Side-chain swaps in a nanobody against restriction endonuclease subunit S

The target was restriction endonuclease subunit S from Mycoplasmoides pneumoniae, possibly a single domain of it.

Target sequence: MGEIAQKVLVGGEKPADFSKKKNEVYKYPILSNNSKAEEFLVYSKTFRVEEKSITVSARGTIGVVFYRDFAYLPAVSLICFVPKEEFDIRFLFHALRAIKFKKQGSATGQLTVAQFKEYGIHVPSLKKQKEIAAILDPLYSFFTDLNEGLPAEIELRKKQLDYYQNFLFNWIQKQKELVEQASTN

Starting nanobody, numbered sequentially along the chain: QVQLVESGGGLVQAGGSLRLSCAASGYTDSIALMGWFRQAPGKEREGVAAMTYVPDIGLYADSVKGRFTISRDKGKNTVYLQMDSLKPEDTATYYCAAGLKYSRRLSDFQWGQGTQVTVSS

A model of the two together, with the target as the first chain:
Amino acid sequence: MGEIAQKVLVGGEKPADFSKKKNEVYKYPILSNNSKAEEFLVYSKTFRVEEKSITVSARGTIGVVFYRDFAYLPAVSLICFVPKEEFDIRFLFHALRAIKFKKQGSATGQLTVAQFKEYGIHVPSLKKQKEIAAILDPLYSFFTDLNEGLPAEIELRKKQLDYYQNFLFNWIQKQKELVEQASTN
Amino acid sequence: QVQLVESGGGLVQAGGSLRLSCAASGYTDSIALMGWFRQAPGKEREGVAAMTYVPDIGLYADSVKGRFTISRDKGKNTVYLQMDSLKPEDTATYYCAAGLKYSRRLSDFQWGQGTQVTVSS
Repeated sequence: MGEIAQKVLVGGEKPADFSKKKNEVYKYPILSNNSKAEEFLVYSKTFRVEEKSITVSARGTIGVVFYRDFAYLPAVSLICFVPKEEFDIRFLFHALRAIKFKKQGSATGQLTVAQFKEYGIHVPSLKKQKEIAAILDPLYSFFTDLNEGLPAEIELRKKQLDYYQNFLFNWIQKQKELVEQASTN
Repeated sequence: QVQLVESGGGLVQAGGSLRLSCAASGYTDSIALMGWFRQAPGKEREGVAAMTYVPDIGLYADSVKGRFTISRDKGKNTVYLQMDSLKPEDTATYYCAAGLKYSRRLSDFQWGQGTQVTVSS
């Protein structure tokens, strides 16, 4: 993870000077490990991340991954990952969702930036990254924009999506190997 | 710029079978997956089945797994939903949908007009 990152940082203490309403002064969401894709609760005058980024919860339910396409101030137990420009961020978003992150030591431990950087992903060529993201983006929408039923049903749909994402990564990589073998024969 | 046309709906008795078709036309190179949604009166639209365009992999809602099969004709831009062992609960309007490459919301999908499936007891 560290080799593909432009920067990796973790959020700090929430500032005392914030607003519950977005306005011309307080215009940047303050994001924590509990923040969802949308509908933010608190806003800051400042930001620390303005690049397109991926956030990973480091406490509570560890490894909840969101794509962020706006400026924000990260707070409490949120890892912020900004990839280098030569990588496709949508591919990396889907790849990070497939990782089973572990907390350090006890149940009160957190996923650290150092631990996060040690997780590996296989990053294919940029062309292949875009091909994978082109499929996974609409597939992700198919599973995540469905009306949520009971909590158990929602969890089952997330597990199916995680399983399919891993299967598709392996399948696409295997097809490249088969085509290359056939060409050399 | 992608157009979808469904066909194959109708009235069938419980335990019967129907096959839905969805033909895609226009700029079909932009399609990453094809899927079926359904909506019964007074209920939210729900996903039924989807097939990725390449690779050809079918995914199913639990309520239809083992009864419904999604497939496509590789020589045509047509996706099929074979519906077997139909139940009255399957009664709904069925919509074909195309997930375009890089689409990130269902509102960005291309949608067909819908075809009615009615399963009588």

All structures and changes in binding described here came from computation, not experiment.

The first candidate, Y53L+Y102N, was predicted to boost binding. Position 53, in the nanobody's CDR2, made no lasting contact with either side chain. In CDR3, Tyr102 had rested on the target's Ala133 and Ala134 and hydrogen-bonded to the backbone of Lys130. The smaller Asn102 kept only its contact with Ala134, including a bond between the two backbones, while the nanobody's Leu106 gained packing on Leu146. The aromatic ring thus seemed dispensable, although neither swap could be credited alone. This candidate became the parent sequence.

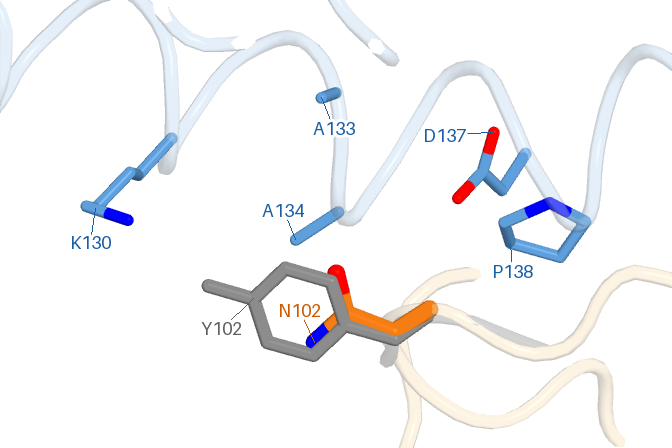
Y102N beside the target's Lys130, Ala133 and Ala134, with the old side chain in gray, the new one in orange and target residues in blue. Only one of the repeated predictions is pictured each time, with dashes for its possible hydrogen bonds; the text counts only contacts that most of the models share.

Predicted binding improved with P55G+N102G+L106P+D108E. In CDR2, Gly55 gave up proline's packing on the target's Phe167, Leu168 and Trp171, but neighboring Val54 gained contact with Leu168 and a backbone hydrogen bond to Tyr164, which Thr52 now also touched. Glycine's flexibility may have let the loop settle against this helix. In CDR3, Gly102 kept the backbone bond to Ala134, which requires no side chain. Pro106 lost leucine's hold on Asp145 and Leu146, the backbone bonds from Arg104 and Arg105 to the target's Ser141 disappeared, and position 108 stayed out of contact. All four swaps were carried into the new parent sequence.

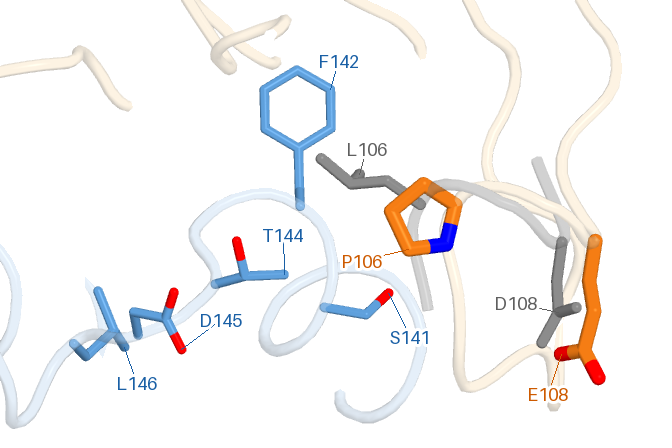
L106P and D108E near the target's Ser141, Asp145 and Leu146.

T52V+K101F ranked lower than that parent. Valine resembles threonine in shape but lacks its hydroxyl, and where Thr52 of CDR2 had packed on the target's Leu139 and Tyr164, Val52 made only glancing contacts. Phe101 in CDR3 added Ile135 to the Ala134 contact that lysine had made. That extra hydrophobic contact apparently did not offset the loosening of CDR2, where Val54 lost both Tyr164 and Leu168.

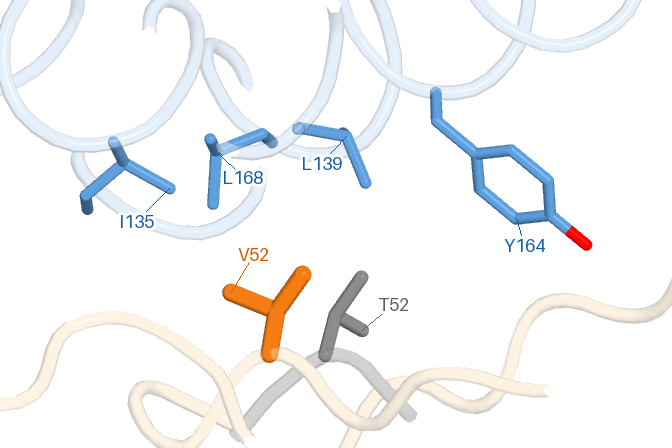
T52V among the target's Ile135, Leu139, Tyr164 and Leu168.

G35F+T52V+L100A+F109I was predicted to be very harmful. Gly35, at the end of CDR1, had only grazed the target's Phe142, whereas Phe35 reached Leu139, Phe142, Phe143 and Tyr164. The pose shifted, however, perhaps to make room for the ring. Val52 moved to Ile135, and the nanobody's Val54 and Ile57 lost Tyr164. In CDR3, Ile109 traded Pro138 for Ser141 and Phe142, while position 100 remained marginal. A well-packed new side chain had come at the expense of established contacts.

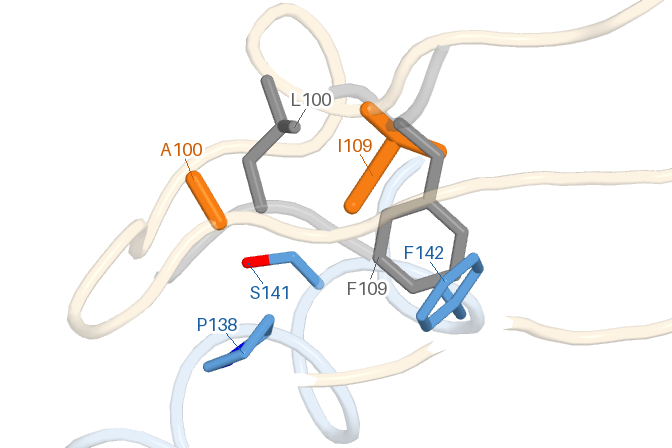
F109I and L100A near the target's Pro138, Ser141 and Phe142, with the old binder laid onto the new pose.

With L33F+G58L+S103L+R104P, predicted binding fell sharply, and no reliable complex emerged. Leu33 of CDR1 had fitted against the target's Pro138, Leu139 and Phe142, and Arg104 of CDR3 had formed a salt bridge with Asp137. Proline could not supply that charge, and phenylalanine may have crowded the hydrophobic patch. Gly58 and Ser103 had made only light contacts, but their replacements could not be cleared of blame.

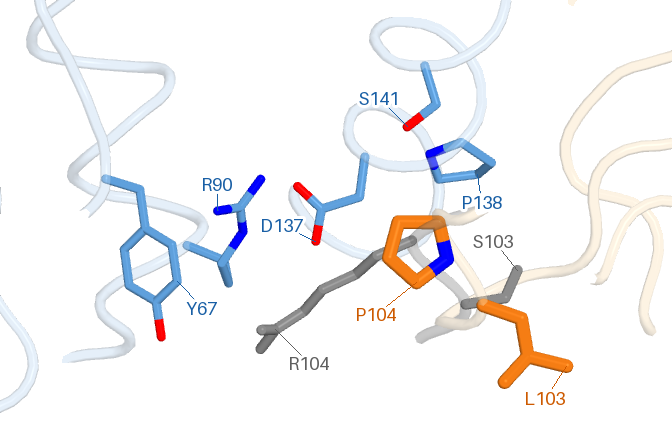
R104P and S103L near the target's Arg90, Asp137 and Pro138.

G55P+G102Y+P106L+E108D, which restored four starting residues, ranked far lower. Pro55 again lay on the target's Leu168 and Trp171, Tyr102 again reached Lys130 and Ala133, and Leu106 recovered Asp145, with Asp108 still out of contact. The CDR3 backbone bonds to Ser141 returned too. Yet Val54 lost its bond to Tyr164 and its packing on Leu168, suggesting that the seating of CDR2 mattered more than the recovered contacts.

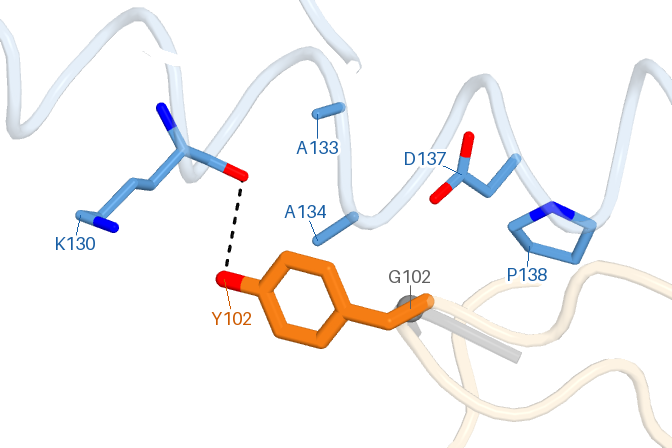
G102Y beside the target's Lys130, Ala133 and Ala134.

D29S+S103A+P106L+E108D was predicted to diminish binding. Position 29 in CDR1 and position 108 in CDR3 had no stable contacts before or after, and Ala103 touched the target as lightly as serine had. Leu106 regained the target's Asp145 and Leu146, and framework Phe37 also reached Leu146. Meanwhile, Thr52 and Val54 both lost Tyr164, so gains at one edge of the interface again accompanied losses in CDR2.

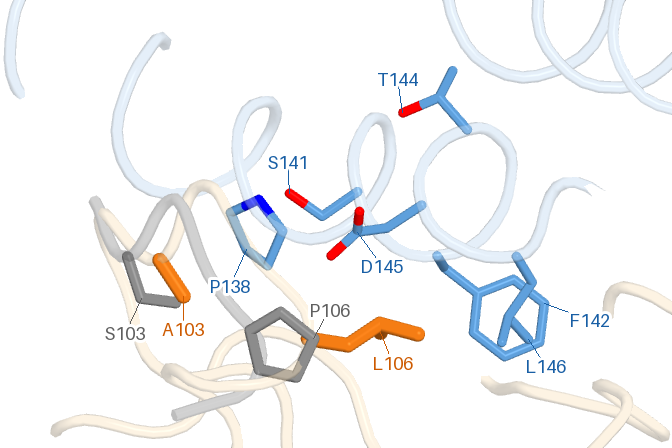
P106L and S103A near the target's Pro138, Ser141, Asp145 and Leu146.

Predicted binding was greatly reduced by L33F+T52Y+G58R+P106S. Phe33 kept the target's Pro138 and Phe142 but lost Leu139. The bulky Tyr52 hydrogen-bonded to the backbone of Ile135 and packed on Ile135, Leu139 and Leu168, while Val54 lost its hold on Leu168 and Tyr164. Tyrosine may have taken space that its neighbor needed. Arg58 in CDR2 only brushed Tyr164, and a backbone bond between Ser106 and the target's Ser141 did not rescue the candidate.

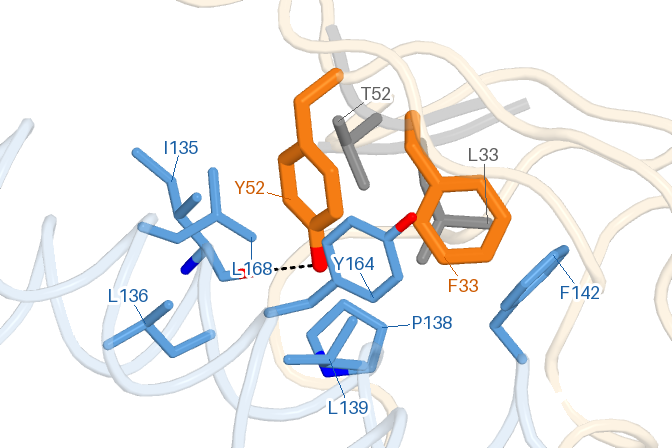
T52Y and L33F against the target's Ile135, Pro138, Leu139, Phe142 and Leu168.

The candidate I57L+L100K+R104Q+F109R ranked much lower and could not be placed on the target with confidence. Ile57 of CDR2 had packed on the target's Tyr164 and Phe167, and leucine changed the branching there. In CDR3, neutral Gln104 could not form the salt bridge to Asp137. Lys100 and Arg109 also put charges where hydrophobic side chains had faced Pro138, a plausible further cost.

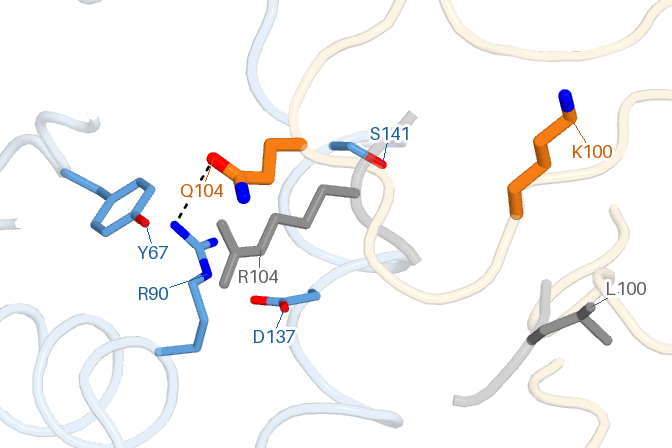
R104Q and L100K, shown with the target's Arg90, Asp137 and Ser141.

A32I+V54A+G99Y+G102M was predicted to be strongly harmful, and its pose was uncertain. Alanine offered less surface than Val54 for covering the target's Ile135, Leu168 and Trp171. The other swaps enlarged small residues lying close to the target: Ala32 of CDR1 by Ile135, and Gly99 and Gly102 of CDR3 by Pro138 and Ala134, respectively. Lost packing, crowding or both could have been responsible.

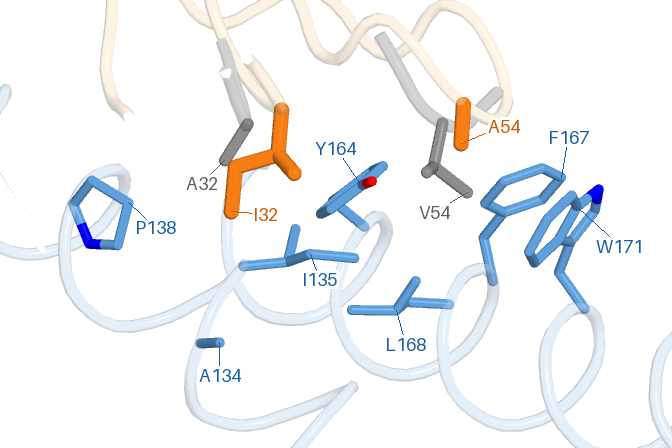
V54A and A32I near the target's Ile135, Leu168 and Trp171, with the variant laid onto the earlier design's pose.

I57V+G102E+R104Y+P106V also brought a steep drop in predicted binding, with no dependable pose. Val57 shortened a side chain that had lain on the target's Tyr164 and Phe167, and Val106 replaced a proline that only skimmed Ser141. Tyr104 removed the positive partner of Asp137, while Glu102 added a negative charge to the same loop, a combination that probably suited this acidic spot poorly.

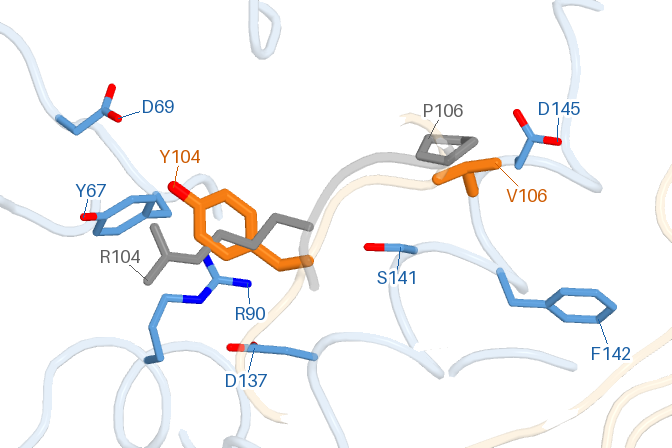
R104Y and P106V near the target's Arg90, Asp137 and Ser141.

A50Y+S103D+R105K+P106K ranked far below the parent sequence and gave no trustworthy complex. Ala50 of CDR2 had sat against the target's Phe142 and Phe143, probably leaving little room for tyrosine. In CDR3, Asp103 placed a negative charge near Asp137, and Lys106 removed proline's backbone constraint. Lys105 kept the charge with which arginine had paired with Glu38, but changed its reach and geometry.

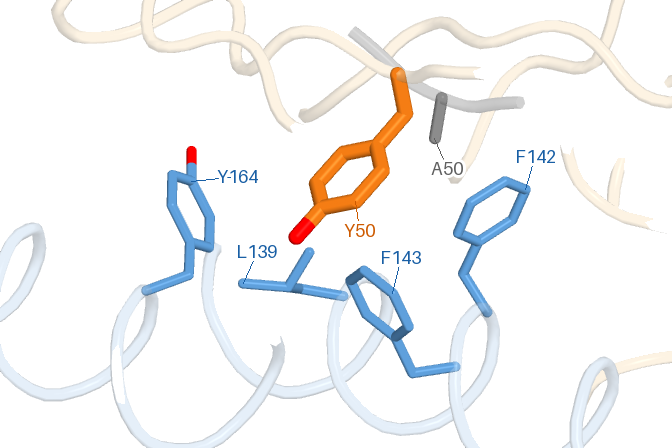
A50Y facing the target's Leu139, Phe142, Phe143 and Tyr164.

Predicted binding was reduced by L53N+S103A. Position 53 still made no lasting contact, and Ala103, like serine, only grazed the target's Asp137 and Pro138, now along with Ser141. These local contacts did not explain the result. Elsewhere, the nanobody's Thr52 lost its packing on Tyr164, Val54 lost its bond to that residue, and the CDR3 backbone bonds to Ser141 returned, hinting at an indirect effect on loop position.

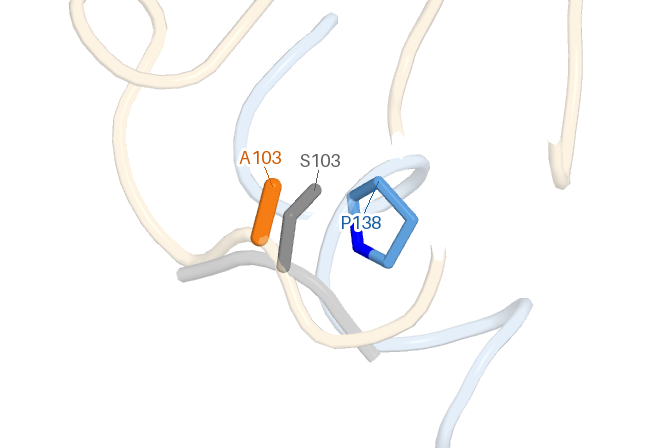
S103A beside the target's Pro138.

G35R+L100I was predicted to diminish binding severely, leaving no credible pose. Ile100 was a conservative change at a CDR3 position that scarcely met the target's Ala134 and Pro138. Arg35 seemed the likelier cause, since it put a long, charged side chain where glycine had lain near Phe142. As with phenylalanine at this position, there may simply have been too little room.

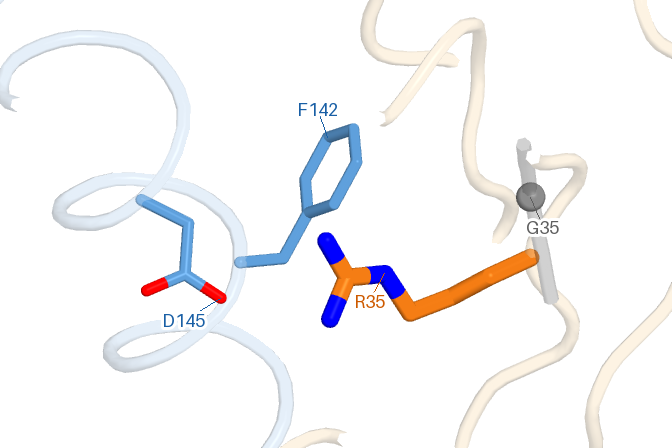
G35R near the target's Phe142 and Asp145.

I57V+L59F+L100I+S103R ranked lower. In CDR2, Val57 kept the target's Tyr164 but no longer reached Phe167, while Phe59 kept Leu139, Phe143 and Gln160 and exchanged Leu161 for Tyr164. The adjoining framework lost Tyr60's backbone bond to Gln160 and Asp62's contact with Leu156, possibly because the larger ring displaced it. Ile100 and Arg103 remained peripheral, but Arg104 lost its salt bridge to Asp137.

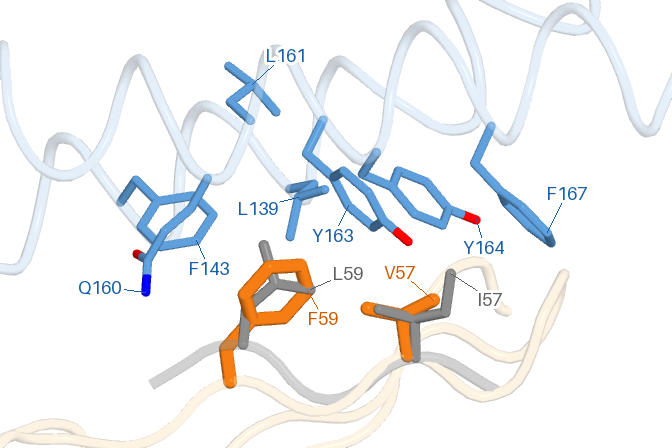
L59F and I57V against the target's Leu139, Phe143, Gln160, Tyr164 and Phe167.

The pair T52V+S103A was predicted to be harmful. Val52 stayed on the target's Leu139 but touched Phe167 in place of Tyr164, and Ala103 made the same faint contacts as serine. Each swap removed a hydroxyl, and with little else changing, the cause was unclear. Still, Val52 had missed Tyr164 in every candidate that carried it, suggesting that threonine fitted this spot better.

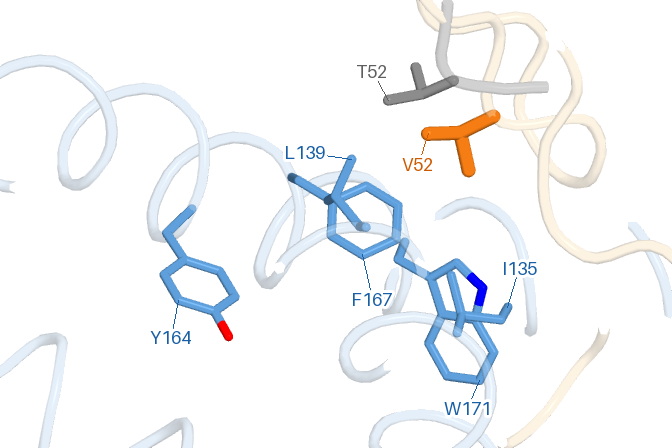
T52V among the target's Leu139, Tyr164 and Phe167.

For A50P+L59S+G99T+F109W, predicted binding was much reduced and the pose could not be established. Small, polar Ser59 was a poor substitute for a leucine that had spanned the target's Leu139, Phe143, Gln160 and Leu161. Pro50 may have distorted the backbone facing Phe142 and Phe143, while Thr99 and Trp109 both added bulk near Pro138.

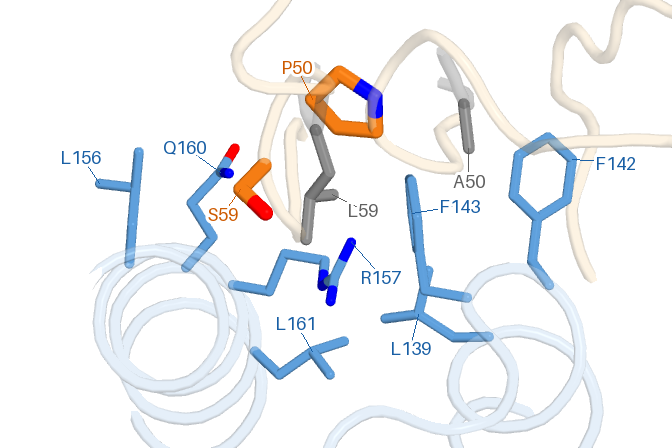
L59S and A50P near the target's Leu139, Phe142, Phe143 and Gln160, with the variant laid onto the earlier design's pose.

The best design overall was the second candidate, which differed from the start by Y53L+P55G+Y102G+L106P+D108E. It ranked far higher than the starting nanobody, and its interface was predicted with moderate confidence.

Final sequence: QVQLVESGGGLVQAGGSLRLSCAASGYTDSIALMGWFRQAPGKEREGVAAMTLVGDIGLYADSVKGRFTISRDKGKNTVYLQMDSLKPEDTATYYCAAGLKGSRRPSEFQWGQGTQVTVSS

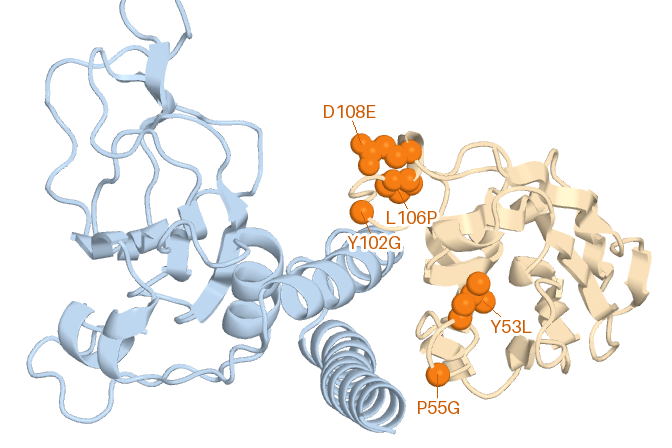
The whole final complex, with the target in pale blue, the nanobody in pale orange and the side chains that differ from the start as orange spheres.

The predictions favored a close fit to the target's largely helical, hydrophobic face. The nanobody's Ala32, Leu33, Phe37, Ala50 and Phe109 covered the stretch from Ile135 to Phe143. Thr52 packed on Leu139 and Tyr164, while the aliphatic Val54, Ile57 and Leu59 extended coverage to Leu161, Phe167, Leu168 and Trp171. Backbone hydrogen bonds joined Val54 to the target's Tyr164, Tyr60 to Gln160 and Gly102 to Ala134. Arginines at 104 and 105 supplied positive partners for Asp137 and Glu38. Glycines at 55 and 102 and proline at 106 were favored as part of a set.

The predictions disfavored candidates that added bulk at nanobody positions 32, 33, 35, 50, 52 or 99, shrank the hydrophobic side chains at 54, 57 or 59, or removed the charge at 104. Because swaps always came in groups, these remained inferences about individual positions. The most consistent warning sign was the loss of Val54's bond to the target's Tyr164: every candidate seen to give it up ranked lower, whatever contacts it gained elsewhere.